The site posed a problem of mixed chemistry: a binder had to cover a hydrophobic helical surface edged with polar side chains, while also meeting a proline-containing loop and its backbone. The target was a UPF0033 domain-containing protein from Eubacteriales, and the binder a 77-residue minibinder that faced it with its second and third helices. All structures and binding outcomes here were computed, and none was measured.

Target sequence: MEVKDLDCLYEPCPIPLVRASQELKKMKTGDIVVLHSDQSCIGVMAEEWAKQNNYEIKVIEVDNGEWEVYIQK

Starting binder: SPEAARAAAYRKVKGLIKDVIEVAAEGKSPLAAEIYRNLKRQQKIVDDNPDIPLDDNLDLITFLQILLRMLKSELAQ

Here is the predicted structure of the unmutated complex.
Amino acid sequence: MEVKDLDCLYEPCPIPLVRASQELKKMKTGDIVVLHSDQSCIGVMAEEWAKQNNYEIKVIEVDNGEWEVYIQK
Amino acid sequence: SPEAARAAAYRKVKGLIKDVIEVAAEGKSPLAAEIYRNLKRQQKIVDDNPDIPLDDNLDLITFLQILLRMLKSELAQ
Repeated sequence: MEVKDLDCLYEPCPIPLVRASQELKKMKTGDIVVLHSDQSCIGVMAEEWAKQNNYEIKVIEVDNGEWEVYIQK
Repeated sequence: SPEAARAAAYRKVKGLIKDVIEVAAEGKSPLAAEIYRNLKRQQKIVDDNPDIPLDDNLDLITFLQILLRMLKSELAQ
């Protein structure tokens, strides 16, 4: 199991998910991408995208206005 | 051709960004306002970068279509 952290602070939607998608294409089933974002739209988009791809997802607000999104391939 | 596919994806991304901005501008939620601001920034980035790789633009199309559906669903409520 590999975990890849992506620092996406200040990046506009939907760029963090484009980056996550590119990383997940290189990764194996069971590997995890962790997004760090300050954009509240990221969690909502990521949940719908994960549903479409049958990825497991967890969205955690880790500070006021900052989120970590865990996406498992 | 690869060049034609890239140009078509680029044009589609630009069109979808415009569509999302228009629907977000009609929304009254904090989420719609945030999407509006983000996509105005993204619009400038895309307009300034016509050489974005095809795979990146295909991913953008997917995510922009998700945003558009979400915003339209919100307005319908």

Each mutant was compared with the baseline, meaning the best design up to that point.

The first mutant had arginine in place of Met70, which lay against target Val44 from the binder's third helix. It was predicted to strengthen binding greatly and became the baseline. Arg70 touched the same valine, but contacts appeared elsewhere: binder Asn38, Ile45 and Asp56 packed against target Gln39, Pro12 and Val18, respectively. The whole binder may have seated better, since the local contact did not explain the gain.

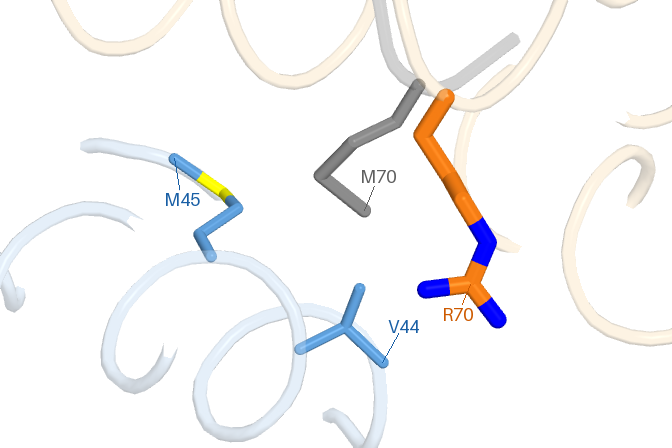
Arginine (orange) in place of Met70 (gray), with target Val44 and Met45 (blue). In every panel, a dashed line is a polar contact in that particular model; the text goes by what most predictions agree on, which may be fewer bonds.

Near the other end of that helix, glutamate went in place of Asp56, which rested on target Val18. This mutant came out ahead in the prediction, and the swap was kept. Glu56 still met the valine, while binder Phe63 settled against target Ser21. The extra methylene perhaps let the acid reach the surface more comfortably.

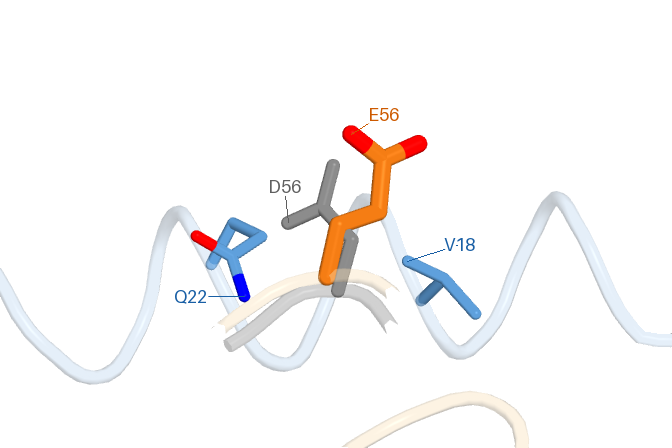
Glutamate in place of Asp56, with target Val18 and Gln22.

On the second helix, tryptophan was tried in place of Ile45, which contacted target Pro12 and Ile15. The swap was predicted to weaken binding and was dropped. Tryptophan found no lasting contact with the target, suggesting that its broad ring could not fit where the compact isoleucine had.

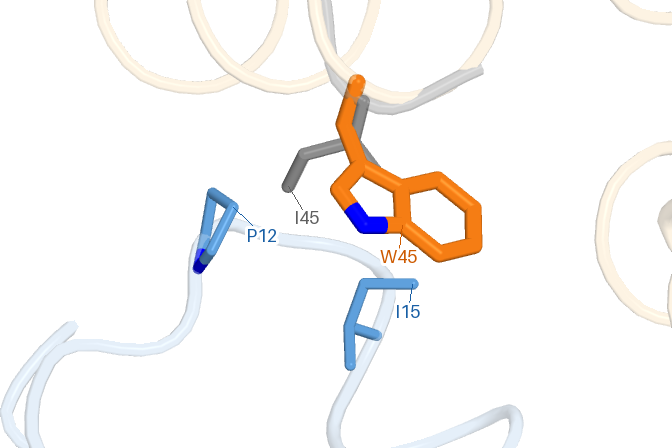
Tryptophan in place of Ile45, with target Pro12 and Ile15.

Next came histidine in place of Asp55, a third-helix residue that only grazed target Gln22 and Lys25. The mutant fell far behind in the prediction, so aspartate stayed. His55 had no stable partner on the target. Although binder Asp59 gained packing with target Ser21, both it and Glu56 came off target Val18, and binder Ile45 left target Pro12. The aspartate may have helped position the helix, or complemented the lysine's charge from a distance.

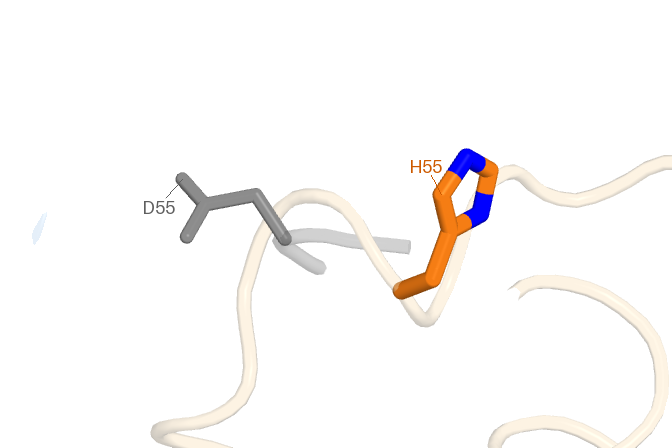
Histidine in place of Asp55, with the old binder laid onto the new pose.

Threonine was then put in place of Gln42, which leaned on target Pro14 and Ile15 from the second helix. This was predicted to boost binding, and Thr42 joined Arg70 and Glu56 in the baseline. It formed a hydrogen bond to the backbone of target Cys13, and binder Leu64 now reached target Pro14. A short polar side chain probably suited the loop by satisfying its backbone while leaving room for nearby packing.

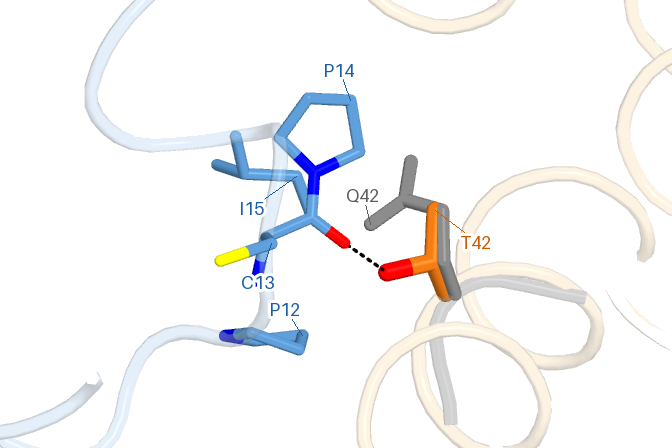
Threonine in place of Gln42, with target Pro12, Cys13, Pro14 and Ile15.

One turn away, serine went in place of Asn38. The asparagine packed against target Pro12, Cys13 and Gln39, and hydrogen-bonded to that glutamine and the cysteine's backbone. Predicted binding hardly moved, and the baseline stood. Serine preserved those hydrogen bonds but packed only against the proline; binder Leu39 picked up target Cys13, while binder Leu31 lost target Val44. The polar bonds seemed to matter more here than bulk.

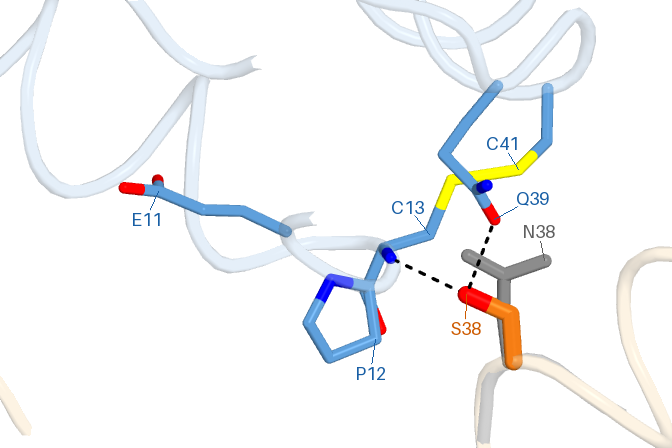
Serine in place of Asn38, with target Pro12, Cys13 and Gln39 among the residues drawn.

Another second-helix mutant carried threonine in place of Glu34, which lay against target Ser40 and Cys41 and hydrogen-bonded to their backbones and the serine's side chain. It came out about level in the prediction and was not kept. Thr34 retained only the packing with target Cys41, which binder Asn38 now touched too. The glutamate's bonds may have done little more than repay the cost of stripping water from its charge.

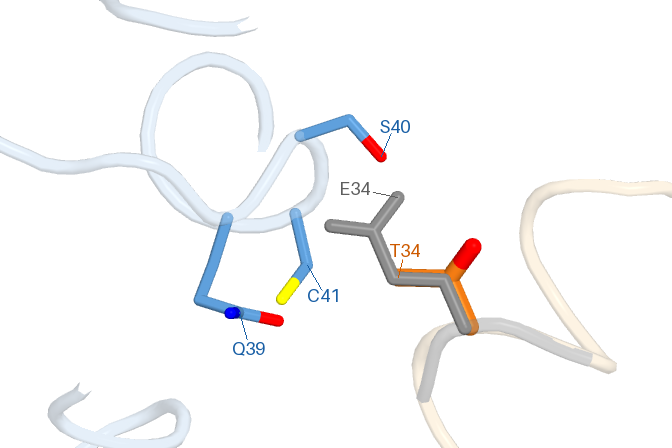
Threonine in place of Glu34, with target Gln39, Ser40 and Cys41.

Leucine in place of Glu34 brought a purely hydrocarbon side chain to the same target pair, Ser40 and Cys41. Binding was predicted to stay much the same, and glutamate remained. Leucine covered both residues without any hydrogen bond, which suggested that modest packing served about as well as the polar network.

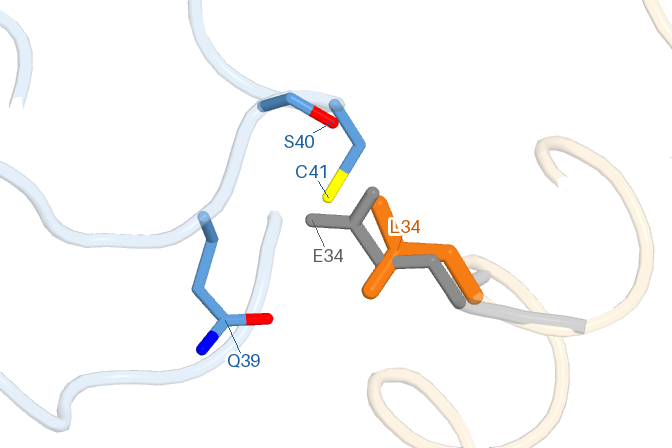
Leucine in place of Glu34, with target Gln39, Ser40 and Cys41.

Further along that helix, lysine went in place of Arg41, which touched target Pro12 and hydrogen-bonded to the backbone of target Tyr10. The prediction was essentially unchanged, as was the baseline. Lysine held on to the proline but gave up the hydrogen bond, so that bond was probably a minor contributor.

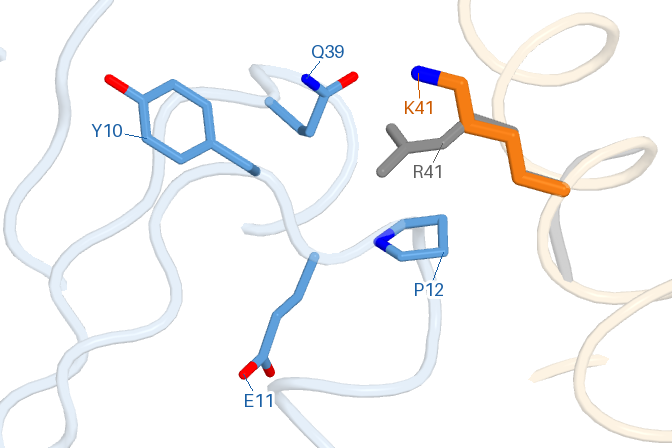
Lysine in place of Arg41, with target Tyr10, Glu11, Pro12 and Gln39.

Back on the third helix, methionine was tried in place of Leu67, whose partner was target Met45. The mutant roughly tied with the baseline in the prediction and was set aside. Met67 kept that partner and extended to target Cys13 and Pro14, but binder Leu64 lost the proline. The longer chain apparently redistributed the packing without improving it.

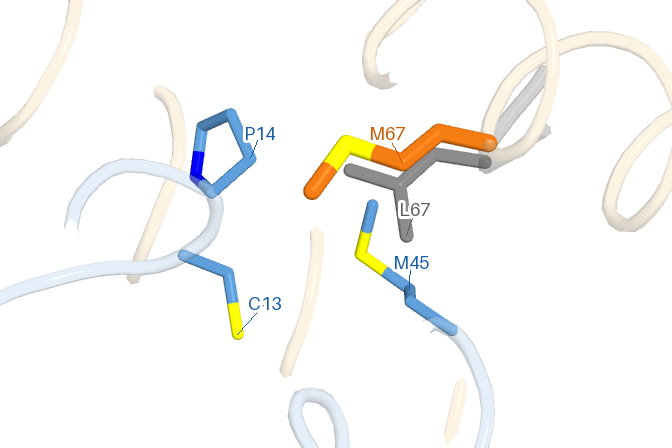
Methionine in place of Leu67, with target Cys13, Pro14 and Met45.

Phenylalanine then went in place of Arg70, which by now only brushed target Val44. The swap was predicted neither to boost nor to diminish binding appreciably, so arginine stayed. The ring lay on the valine and binder Ile66 gained target Met45, while binder Leu31 and Phe63 lost the valine and the methionine, respectively. These exchanges may have cancelled, and a positive charge did not appear necessary here.

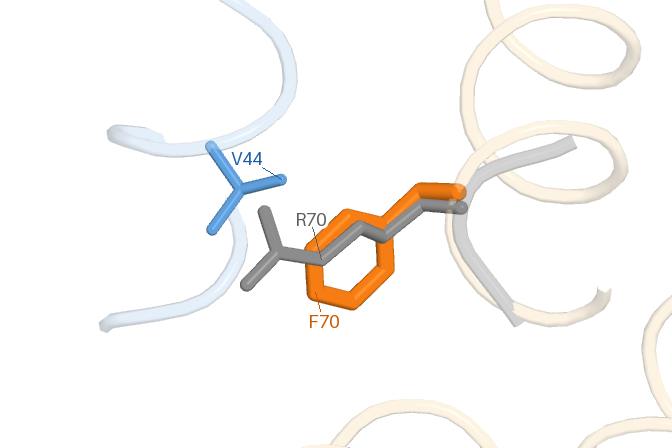
Phenylalanine in place of Arg70, with target Val44.

Threonine in place of Leu67 set a smaller, more polar residue where leucine had met target Met45. This made little difference to predicted binding and was not adopted. Thr67 still reached the methionine, though binder Phe63 no longer did; binder Leu64 also left target Pro14, and binder Asn38 gained target Cys41. The position seemed to accept varied side chains, each of which touched target Met45.

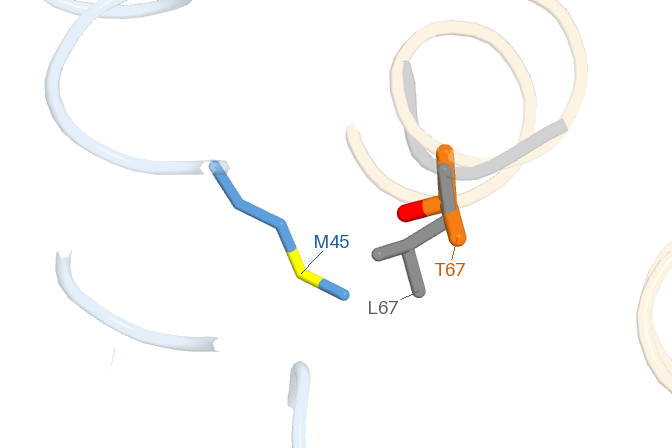
Threonine in place of Leu67, with target Met45.

The next swap was methionine in place of Leu60, a third-helix residue spanning target Pro14 and Val18. The prediction put it on a par with the baseline, which kept its leucine. Methionine spanned the same pair, and the backbone of binder Asp55 gained a hydrogen bond to target Gln22. One hydrophobic chain presumably stood in for another of similar size.

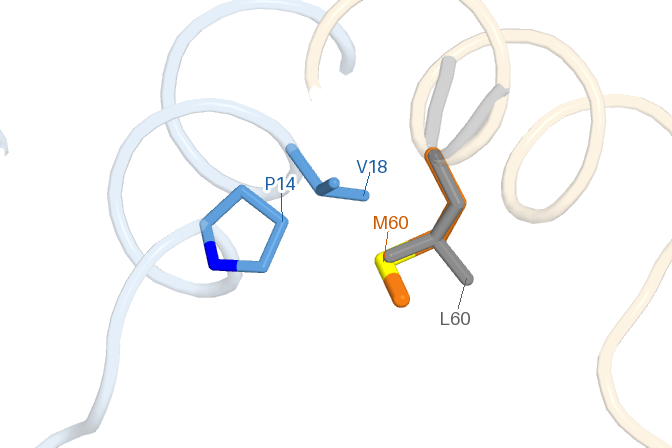
Methionine in place of Leu60, with target Pro14 and Val18.

Isoleucine in place of Leu60 moved the branch point of the side chain that covered target Pro14 and Val18. Predicted binding held about steady, and leucine again remained. Ile60 touched only the valine, implying that the proline contact was dispensable from this position.

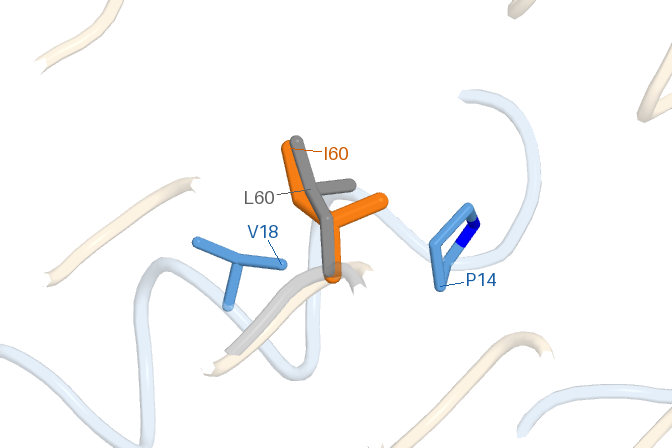
Isoleucine in place of Leu60, with target Pro14 and Val18.

Leucine was also tried in place of Arg70, with its glancing contact to target Val44. It came out neither clearly ahead nor behind in the prediction and was not carried forward. Leu70 spread across target Val44, Met45 and Glu48 to no evident benefit. With arginine, phenylalanine and leucine all comparable, the earlier gain may have owed more to removing methionine than to adding arginine, though the contacts did not show why.

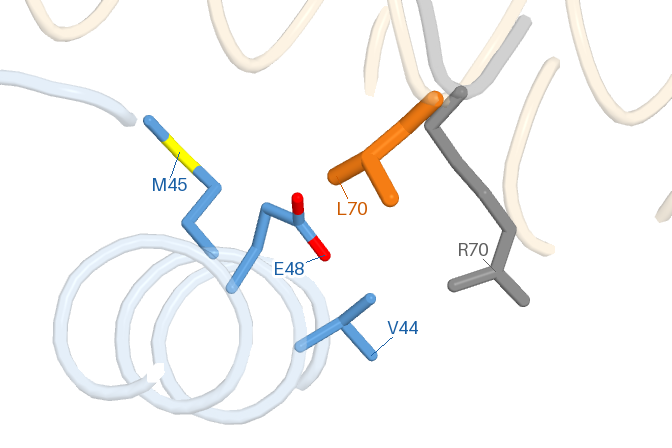
Leucine in place of Arg70, with target Val44, Met45 and Glu48.

On the second helix, isoleucine went in place of Asn38, which sat against target Pro12, Cys13 and Gln39 and hydrogen-bonded to the latter two. The swap was predicted to diminish binding, and asparagine stayed. Isoleucine still touched the proline and cysteine but made no hydrogen bonds. Binder Leu31 also lost target Cys41 and Val44, and binder Glu34 its packing with target Ser40. Since serine had been tolerated, the hydrogen bonds from this position probably held this stretch of helix against the target.

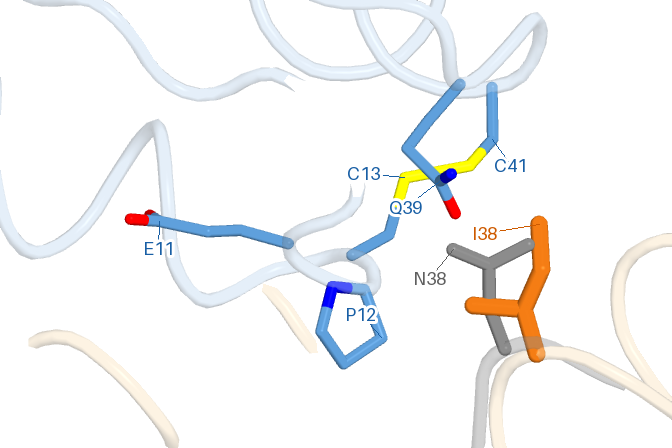
Isoleucine in place of Asn38, with target Pro12, Cys13 and Gln39 among the residues drawn.

The best design overall had threonine in place of Gln42, glutamate in place of Asp56 and arginine in place of Met70. It came out far ahead of the start in the prediction, and its interface was modelled with confidence.

Final binder: SPEAARAAAYRKVKGLIKDVIEVAAEGKSPLAAEIYRNLKRTQKIVDDNPDIPLDENLDLITFLQILLRRLKSELAQ

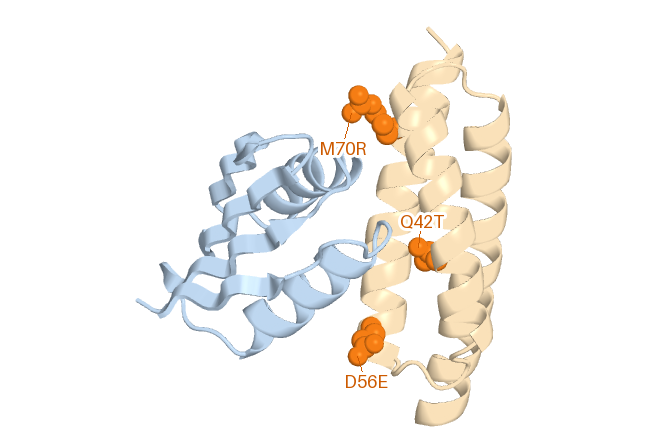
The final complex, with the target pale blue, the binder pale orange and the side chains that differ from the start as orange spheres.

Against the target's loops, the predictions favored short hydrogen-bonding side chains on the binder: asparagine or serine at 38 and threonine at 42, each reaching the backbone of target Cys13, with a compact isoleucine at 45 beside them. Against the target's helices, the favored design offered hydrophobic cover. Binder Phe63, itself never swapped, lay among target Pro14, Leu17, Val18, Ser21, Met45 and Trp49, supported by binder Leu64, Ile66 and a medium-sized hydrophobic residue at 60. Near target Gln22 and Lys25, the predictions favored an acidic binder edge, with aspartate at 55 and glutamate at 56; binder Asp59, also never varied, formed a salt bridge to that lysine.

Binder positions 34, 41 and 67 tolerated the alternatives tried, and 70 did about equally well with arginine, phenylalanine or leucine. The predictions argued against methionine at 70, a bulky ring at 45, a side chain unable to hydrogen-bond at 38, and histidine in place of Asp55, however lightly that aspartate touched the target.